Student: How does an antibody grip a site where greasy side chains and exposed backbone lie among charges of both signs? The target is a carboxypeptidase regulatory-like domain-containing protein from Planctomycetaceae.

Target sequence: MKLPHCFSTSILAGCLLLLSGCGGVSDAPTLVVVKGKVTLDGQPLETGNVLFVPIDGKGRADAGPVVKGEYELKCTAGEKRVEITSQVEADKPAADGLPDYKSRIPAKYNRATTLTATVKSSAENTIDFAVTSK

Starting antibody Fv: VH: QVQLVQSGAEVRKPGASVKVSCKASGDTFRFAYDSWVRQAPGQGLEWMGGILLVTGIANYAQAFQGRVTITANESTSTAYMELSSLRSEDTAIYYCARLLINEYAFDYWGAGTLVTVSS VL: DIQMTQSPSTLSASIGDRVTITCRASEGIDSDLAWYQQKPGKAPKLLIYKASTLQSGAPSRFSGSGSGTDFTLTISSLQPDDFATYYCQQSYKFPFTFGGGTKLEIK

Here is the predicted structure of the unmutated complex.
């Protein structure tokens, strides 16, 4: 019982991780996972999309599908403008003969959105959205 | 099916500007970047910049910063690229291409617009 | 800017050969890499996106692999239609940069 230092392997692994972290000189922004729930009128949004757009204009936008009221995407940390869309095929085709679509989500949650999100670089990001059809 | 239709070939003198258009047909997509990629004779592909259709915010490659302006008109489904202070090394085919955000790849390409810069 | 280095720049091969083209990013790009085929006088055509997803309508003999910095395009059995120039391209961050291209020629 004289060698409680048997976790020296853990310390060496920790030291290697620390050294790797100290040697990480990449300027590239790290993509982090964001997930959450989306409801429409209090019910899970069965299908749709969530779009995150950097408010500062300095990065790519990222998107993820909503499936059974849940979404997941990867993006950089920072402040995001958020668009939520959900479309269903309309009964009539468009004038060009292709399928036409009708939105279930009002413009105030997409093209005229005021929704925002703060994505943290080192924390789990669970961000929920509750939207209404009106 | 999206089709990207570009304006016709252009001839310019050094120091002039050129504006190339790219009209999308059959398209209601907002989650996309409309980008411009050029290819000089016998050379590779060079990304110049792109505009996020949902916001109208453009991003440019540093080599073209200050000389290129990319805009879009949503009501006509048309994107534009204007390149100023033209030089002979700007002679190239200029492609418009659409990058869909879910794929993050250029799925749709125009046929290209030849811009010739000569005295 | 993320530099994309393709190799080889030119590759000679025979019909039926297995062909491998590589692309290396100067920094990690996750899986945000696409492969394009271009024939003379034509616009590029998307083959592979997200490093390994085959584009609808692309032949199944094309496959992509890799993540992070090292990526590979493979043609399992070369066909006459495959003689073209191939480009990789990253979409991880602006500017979206292309590799220098690989010209695939008939031996």
């Amino acid at each position: 019982m004289k060698l409680p230092h048997c976790f020296s392997t853990s310390i060496l692994a920790g030291c290697l991780l620390l050294l790797s972290g100290c040697g990480g000189v990449s300027d590239a922004p790290t993509l982090v996972v964001v997930k959450g729930k989306v409801t429409l009128d209090g019910q899970p949004l069965e299908t749709g999309n969530v779009l995150f757009v950097p408010i500062d204009g300095k990065g790519r936008a990222d998107a993820g599908p909503v499936v059974k009221g849940e979404y997941e995407l990867k993006c950089t940390a920072g402040e995001k403008r958020v668009e939520i869309t959900s479309q269903v095929e309309a009964d009539k085709p468009a004038a060009d003969g292709l399928p036409d679509y009708k939105s279930r989500i009002p413009a105030k949650y997409n093209r005229a959105t005021t929704l925002t999100a703060t994505v943290k670089s080192s924390a789990e990001n669970t961000i929920d959205f509750a939207v209404t059809s009106k | 099916q999206v089709q990207l239709v570009q304006s016709g070939a252009e001839v310019r003198k050094p120091g002039a500007s050129v504006k190339v258009s790219c009209k999308a047909s059959g398209d209601t997509f907002r989650f996309a970047y409309d980008s411009w990629v050029r290819q000089a004779p016998g050379q590779g592909l060079e990304w110049m910049g792109g505009i996020l259709l949902v916001t109208g915010i453009a991003n440019y490659a540093q080599a073209f910063q200050g000389r290129v302006t990319i805009t879009a008109n949503e009501s006509t489904s048309t994107a534009y690229m204007e390149l100023s202070s033209l030089r002979s090394e700007d002679t190239a085919i200029y492609y418009c291409a659409r990058l869909l955000i879910n794929e993050y790849a250029f799925d749709y390409w125009g046929a290209g617009t030849l811009v010739t810069v000569s005295s | 800017d993320i530099q994309m280095t393709q190799s080889p720049s030119t590759l000679s091969a025979s019909i039926g050969d297995r062909v491998t083209i590589t692309c290396r990013a100067s920094e990690g790009i996750d899986s945000d890499l696409a492969w394009y085929q271009q024939k003379p006088g034509k616009a590029p055509k998307l083959l592979i996106y997200k490093a390994s997803t085959l584009q609808s309508g692309a032949p199944s003999r094309f496959s992509g692999s890799g993540s992070g910095t090292d990526f590979t395009l493979t043609i399992s059995s070369l066909q006459p239609d495959d003689f073209a120039t191939y480009y990789c391209q990253q979409s991880y961050k602006f500017p979206f940069t292309f590799g220098g291209g690989t010209k695939l020629e008939i031996k």

Tutor: It has to match each patch chemically. All structures and binding outcomes here are computed predictions, not assay measurements. Numbering runs sequentially along each chain; H: and L: mark the binder's heavy and light chains, and unprefixed residues belong to the target. Each round tests a mutation on the best design so far, the reference.

Student: L:Asp32 in CDR-L1 forms a salt bridge with Arg60. How does L:Asp32 to Trp compare with the reference?

Tutor: It is predicted to underperform. The indole lies against Leu31 and Arg60, but that packing apparently cannot replace the charge pairing. The aspartate stays.

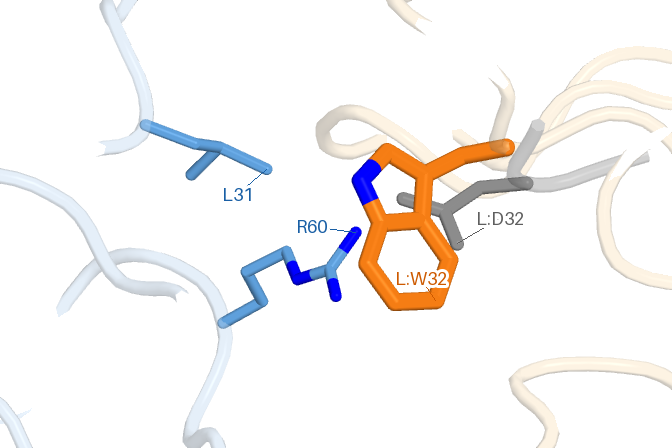
L:Asp32 to Trp near Leu31 and Arg60, with the old side chain gray, the new one orange and target residues blue. Each close-up shows one of several predicted models, with close polar atoms joined by dashes; some don't hold up in repeat predictions, and the text doesn't count them.

Student: L:Tyr92 in CDR-L3 touches Leu31 and hydrogen-bonds to the Pro29 backbone. Is binding enhanced by L:Tyr92 to Arg?

Tutor: No, the prediction is diminished binding, so it is dropped. Arginine keeps the hydrogen bond and contacts Pro29 and Leu31, but brings positive charge near Arg60, probably causing repulsion. The salt bridge from L:Asp30 to Lys74 also disappears.

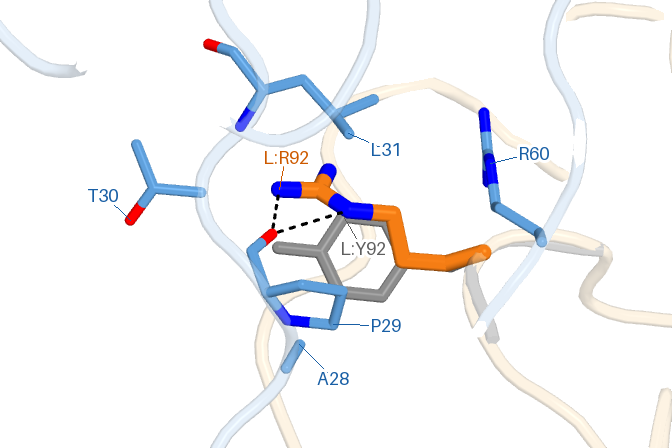
L:Tyr92 to Arg near Pro29, Leu31 and Arg60, with the old binder laid onto the new pose.

Student: H:Tyr104 in CDR-H3 rests on Arg60 and hydrogen-bonds to the Ala61 backbone. With H:Tyr104 to Val, does the binder hold on as well?

Tutor: No, it is predicted to hold on far less well, so tyrosine stays. No reliable bound arrangement emerges, leaving no contacts to interpret. Perhaps short, branched valine cannot reach across this loop.

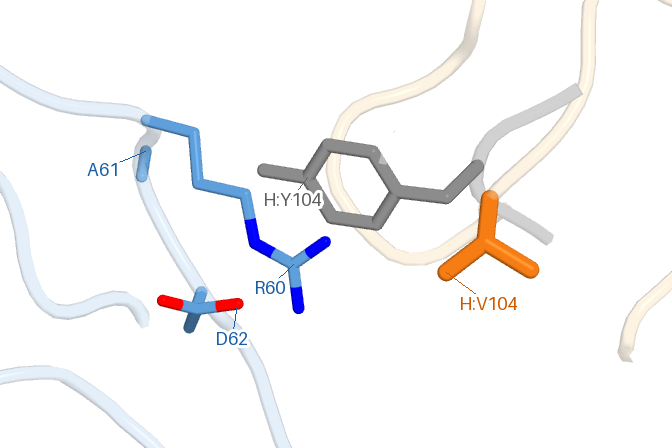
H:Tyr104 to Val, laid onto the earlier design's pose beside Arg60, Ala61 and Asp62.

Student: Back at the tyrosine touching Pro29 and Leu31, what would you expect from L:Tyr92 to Ile?

Tutor: Expect stronger binding; this becomes the reference. Isoleucine gives up the hydrogen bond and nestles against Thr30 and Leu31. The binder shifts, gaining hydrogen bonds from H:Tyr104 to Asp62 and L:Asp30 to the Thr30 backbone, while the salt bridges to Glu83 and Lys74 lapse. A compact, uncharged hydrophobe probably suits this patch, though the shift blurs the explanation.

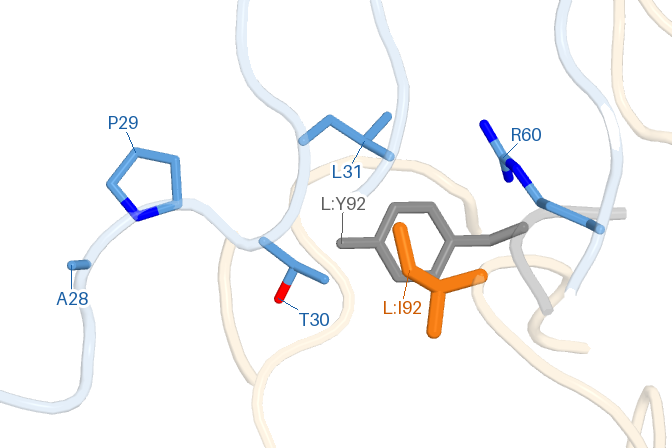
L:Tyr92 to Ile beside Pro29, Thr30 and Leu31.

Student: H:Asn59 in CDR-H2 hydrogen-bonds to the Gly57 backbone. What would you anticipate from H:Asn59 to Ser?

Tutor: Essentially no predicted change, so asparagine stays. The shorter serine only grazes Gly57, while L:Phe96 gains contact with Arg60. That hydrogen bond seems dispensable.

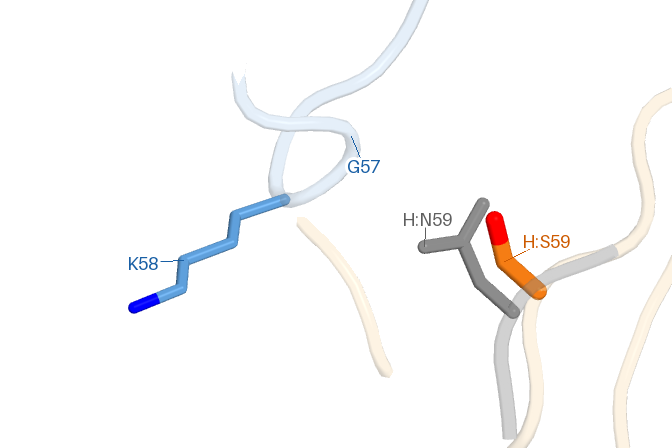
H:Asn59 to Ser near Gly57 and Lys58.

Student: H:Asn102 in CDR-H3 just brushes Ala63. How does H:Asn102 to Leu measure up?

Tutor: It probably outperforms the reference, and replaces it. Leucine covers Ala63 and Gly64, whose minimal side chains likely leave room for a nonpolar partner. The binder shifts again: H:Arg30 regains its salt bridge with Glu83, and L:Asp30 leaves Pro29 and Thr30.

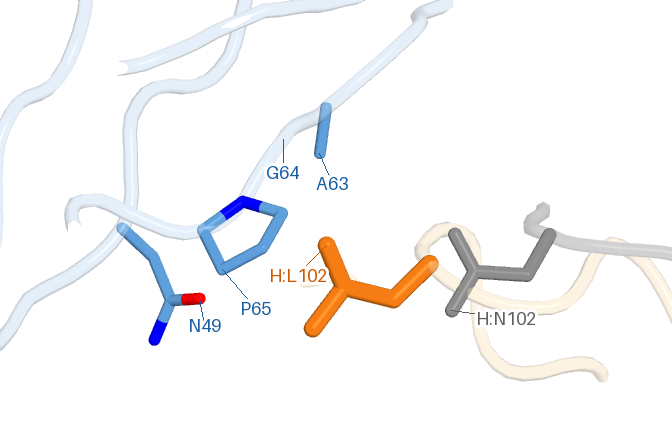
H:Asn102 to Leu beside Ala63 and Gly64.

Student: H:Val54 in CDR-H2 sits against Leu51 and Glu83. Does H:Val54 to Thr enhance binding?

Tutor: No, predicted binding is essentially unaltered, and valine stays. Similarly shaped threonine keeps both contacts and adds a hydrogen bond to Glu83. That bond may only repay the cost of stripping water from the two polar groups.

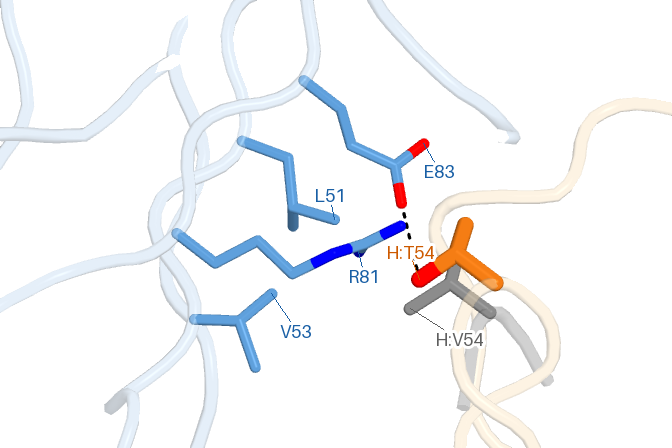
H:Val54 to Thr beside Leu51 and Glu83.

Student: H:Tyr104 now lies along Arg60, Ala61 and Asp62, still bonded to the Ala61 backbone. Does the grip survive H:Tyr104 to Phe?

Tutor: Yes, it is predicted to hold just as well; the reference is unchanged. The ring keeps that packing without the hydrogen bond. So valine's trouble probably came from its size or shape rather than the missing hydroxyl.

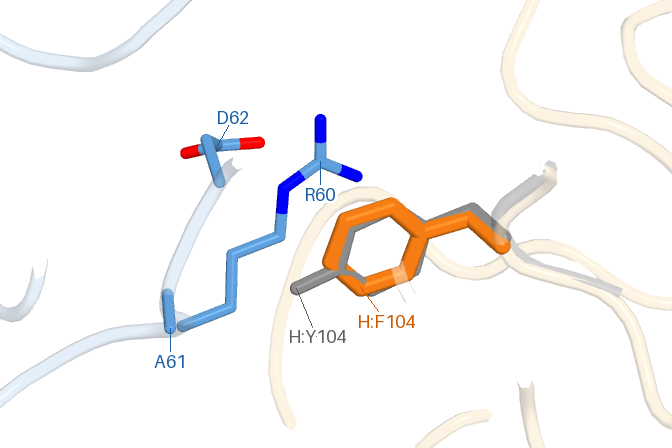
H:Tyr104 to Phe along Arg60, Ala61 and Asp62.

Student: H:Leu102 covers Ala63 and Gly64. What should I expect from H:Leu102 to Pro?

Tutor: Likely weaker binding, so leucine stays. Proline scarcely reaches Ala63, the binder moves, and H:Arg30 loses Glu83. Like asparagine, proline leaves this patch largely uncovered, which suggests that reach matters as well as nonpolar character. Its ring may also strain the loop.

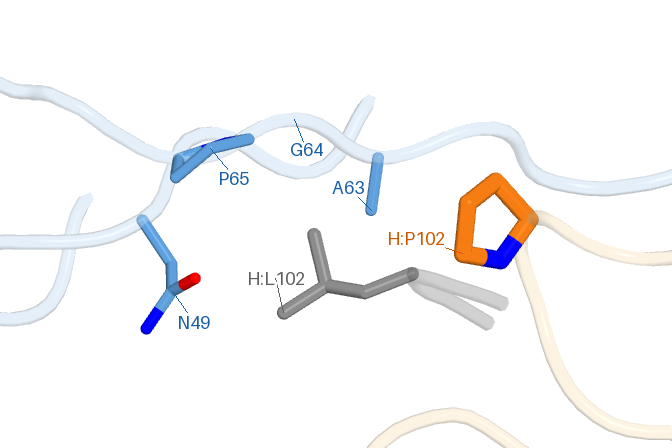
H:Leu102 to Pro near Ala63 and Gly64.

Student: H:Tyr33 in CDR-H1 hydrogen-bonds to the Ala61 backbone. What do you anticipate if this round tries H:Tyr33 to Thr?

Tutor: A predicted decline, so it is set aside. Threonine makes no lasting contact with the target. Both the ring and the hydrogen bond are gone, and this mutation alone cannot say which matters.

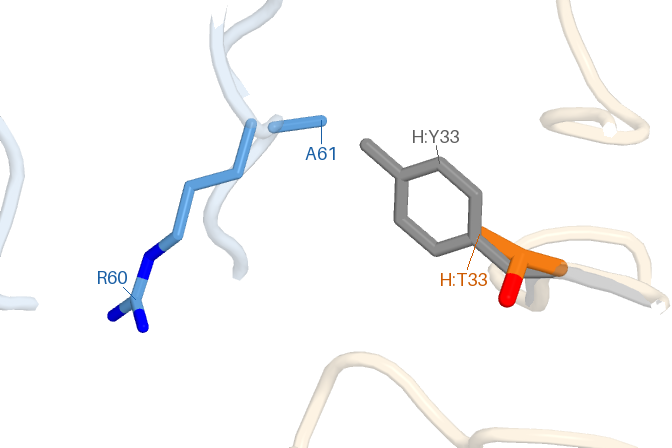
H:Tyr33 to Thr near Arg60 and Ala61.

Student: Take H:Tyr104 again, with its Ala61 hydrogen bond and packing from Arg60 to Asp62. How does H:Tyr104 to Gln compare?

Tutor: It is predicted to outperform the reference and is carried forward. Glutamine still leans on Arg60 and bonds to the Ala61 backbone, and it also hydrogen-bonds to Asp62. A ring is evidently optional. Glutamine probably supplies the reach valine lacks, plus an amide that can both donate and accept hydrogen bonds.

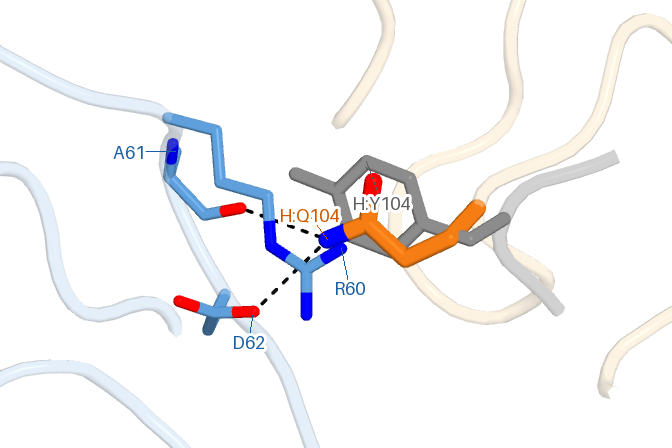
H:Tyr104 to Gln beside Arg60, Ala61 and Asp62.

Student: L:Glu27 in CDR-L1 hydrogen-bonds to the Ala28 backbone. Is binding improved by L:Glu27 to Phe?

Tutor: No, it is essentially unaltered in the prediction, so glutamate stays. The ring settles on Asp27 and Ala28, and L:Lys93 gains a hydrogen bond to the Ser26 backbone. The gains and loss seem to cancel.

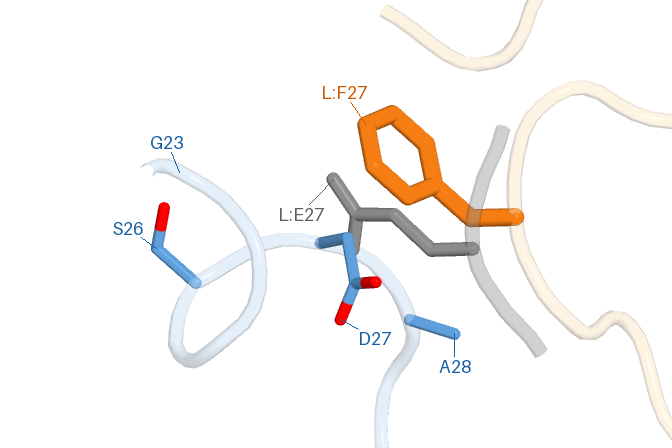
L:Glu27 to Phe near Ser26, Asp27 and Ala28.

Student: H:Arg30 in CDR-H1 pairs with Glu83 but also presses against the like-charged Arg111. Does H:Arg30 to His hold on as well?

Tutor: Yes, about as well by prediction, and arginine is retained. Histidine has no persistent target contact, and the salt bridge from framework residue H:Glu74 to Arg111 goes too. Relief from repulsion may offset the lost attractions.

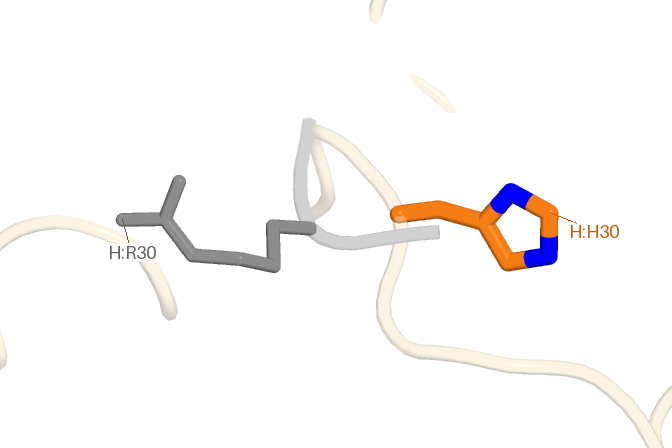
H:Arg30 to His, with the old binder laid onto the new pose and no target residue close enough to draw.

Student: Its neighbor H:Phe31 spans Asn49, Leu51, Glu83 and Thr85. What would you expect of H:Phe31 to Tyr?

Tutor: Expect roughly unchanged binding; phenylalanine stays. Tyrosine keeps Asn49 and Leu51 and hydrogen-bonds to Glu83, but loses Thr85, while H:Val54 slips off Glu83. As with threonine at H:54, an extra bond to this glutamate brings no evident gain.

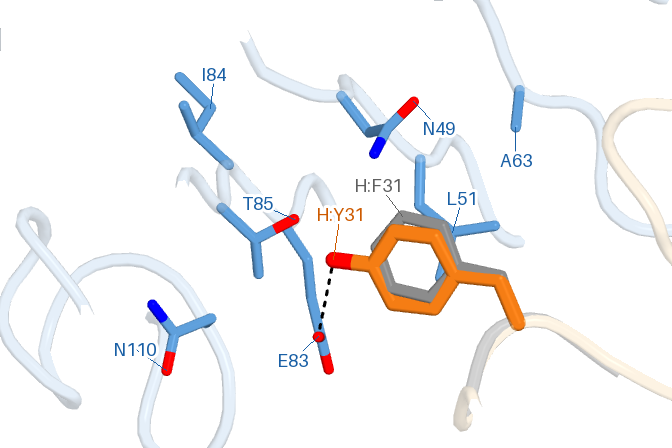
H:Phe31 to Tyr among Asn49, Leu51, Glu83 and Thr85.

Student: L:Phe94 in CDR-L3 lies over Gly59 and Arg60. What outcome do you anticipate for L:Phe94 to Trp?

Tutor: Essentially no change in predicted binding, so the reference stands. The larger ring touches the same residues, suggesting phenylalanine already covers the useful surface.

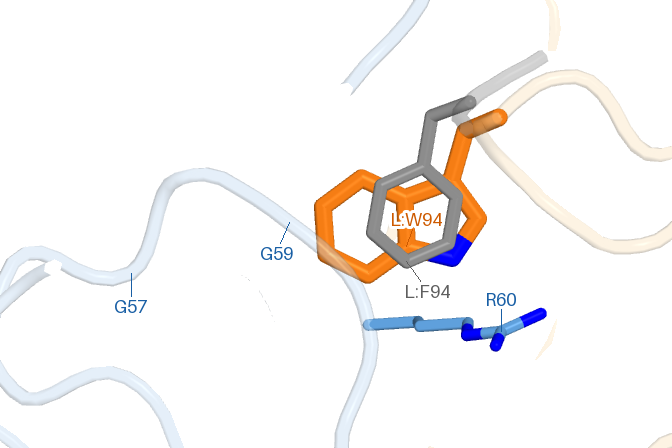
L:Phe94 to Trp over Gly59 and Arg60.

Student: H:Tyr33 still bonds to the Ala61 backbone. How does H:Tyr33 to Phe fare against the reference?

Tutor: It probably matches it, and tyrosine stays. Phenylalanine loses the bond and, like threonine, has no stable target contact, so contacts don't explain their different outcomes. The ring may support the binder's own loops.

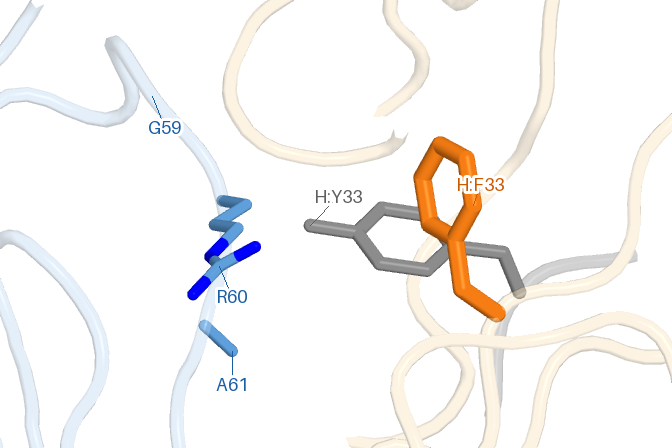
H:Tyr33 to Phe near Gly59, Arg60 and Ala61.

Student: Which design comes out best overall?

Tutor: The one combining L:Tyr92 to Ile, H:Asn102 to Leu and H:Tyr104 to Gln. It is predicted to bind far better than the start, with a confidently modelled interface.

Final sequence: VH: QVQLVQSGAEVRKPGASVKVSCKASGDTFRFAYDSWVRQAPGQGLEWMGGILLVTGIANYAQAFQGRVTITANESTSTAYMELSSLRSEDTAIYYCARLLILEQAFDYWGAGTLVTVSS VL: DIQMTQSPSTLSASIGDRVTITCRASEGIDSDLAWYQQKPGKAPKLLIYKASTLQSGAPSRFSGSGSGTDFTLTISSLQPDDFATYYCQQSIKFPFTFGGGTKLEIK

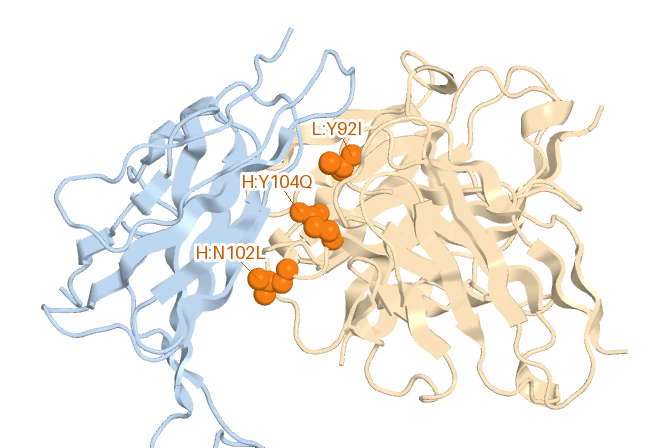
The whole final complex, with the target pale blue, the binder pale orange and side chains that differ from the start as orange spheres.

Student: So what does this target want from a binder?

Tutor: The predictions center on the stretch from Arg60 to Gly64. They favor an acid at L:32 to pair with Arg60, a long polar side chain such as glutamine at H:104 for Ala61 and Asp62, and leucine at H:102 over Ala63 and Gly64. They also favor a compact hydrophobe at L:92 against Pro29 and Leu31, and a ring at H:33.

Either aromatic tested serves at H:31, on Leu51, and at L:94, on Gly59 and Arg60. H:Ile101 also packs across Leu51 and Ala61 to Ala63, though it was never varied. H:30, H:54, H:59 and L:27 tolerated their substitutions, and extra hydrogen bonds to Glu83 offer little.

The predictions argue against placing positive charge near Arg60, trading its acid partner for bulk, putting proline at H:102, and shrinking H:33 or H:104 to a short, branched side chain.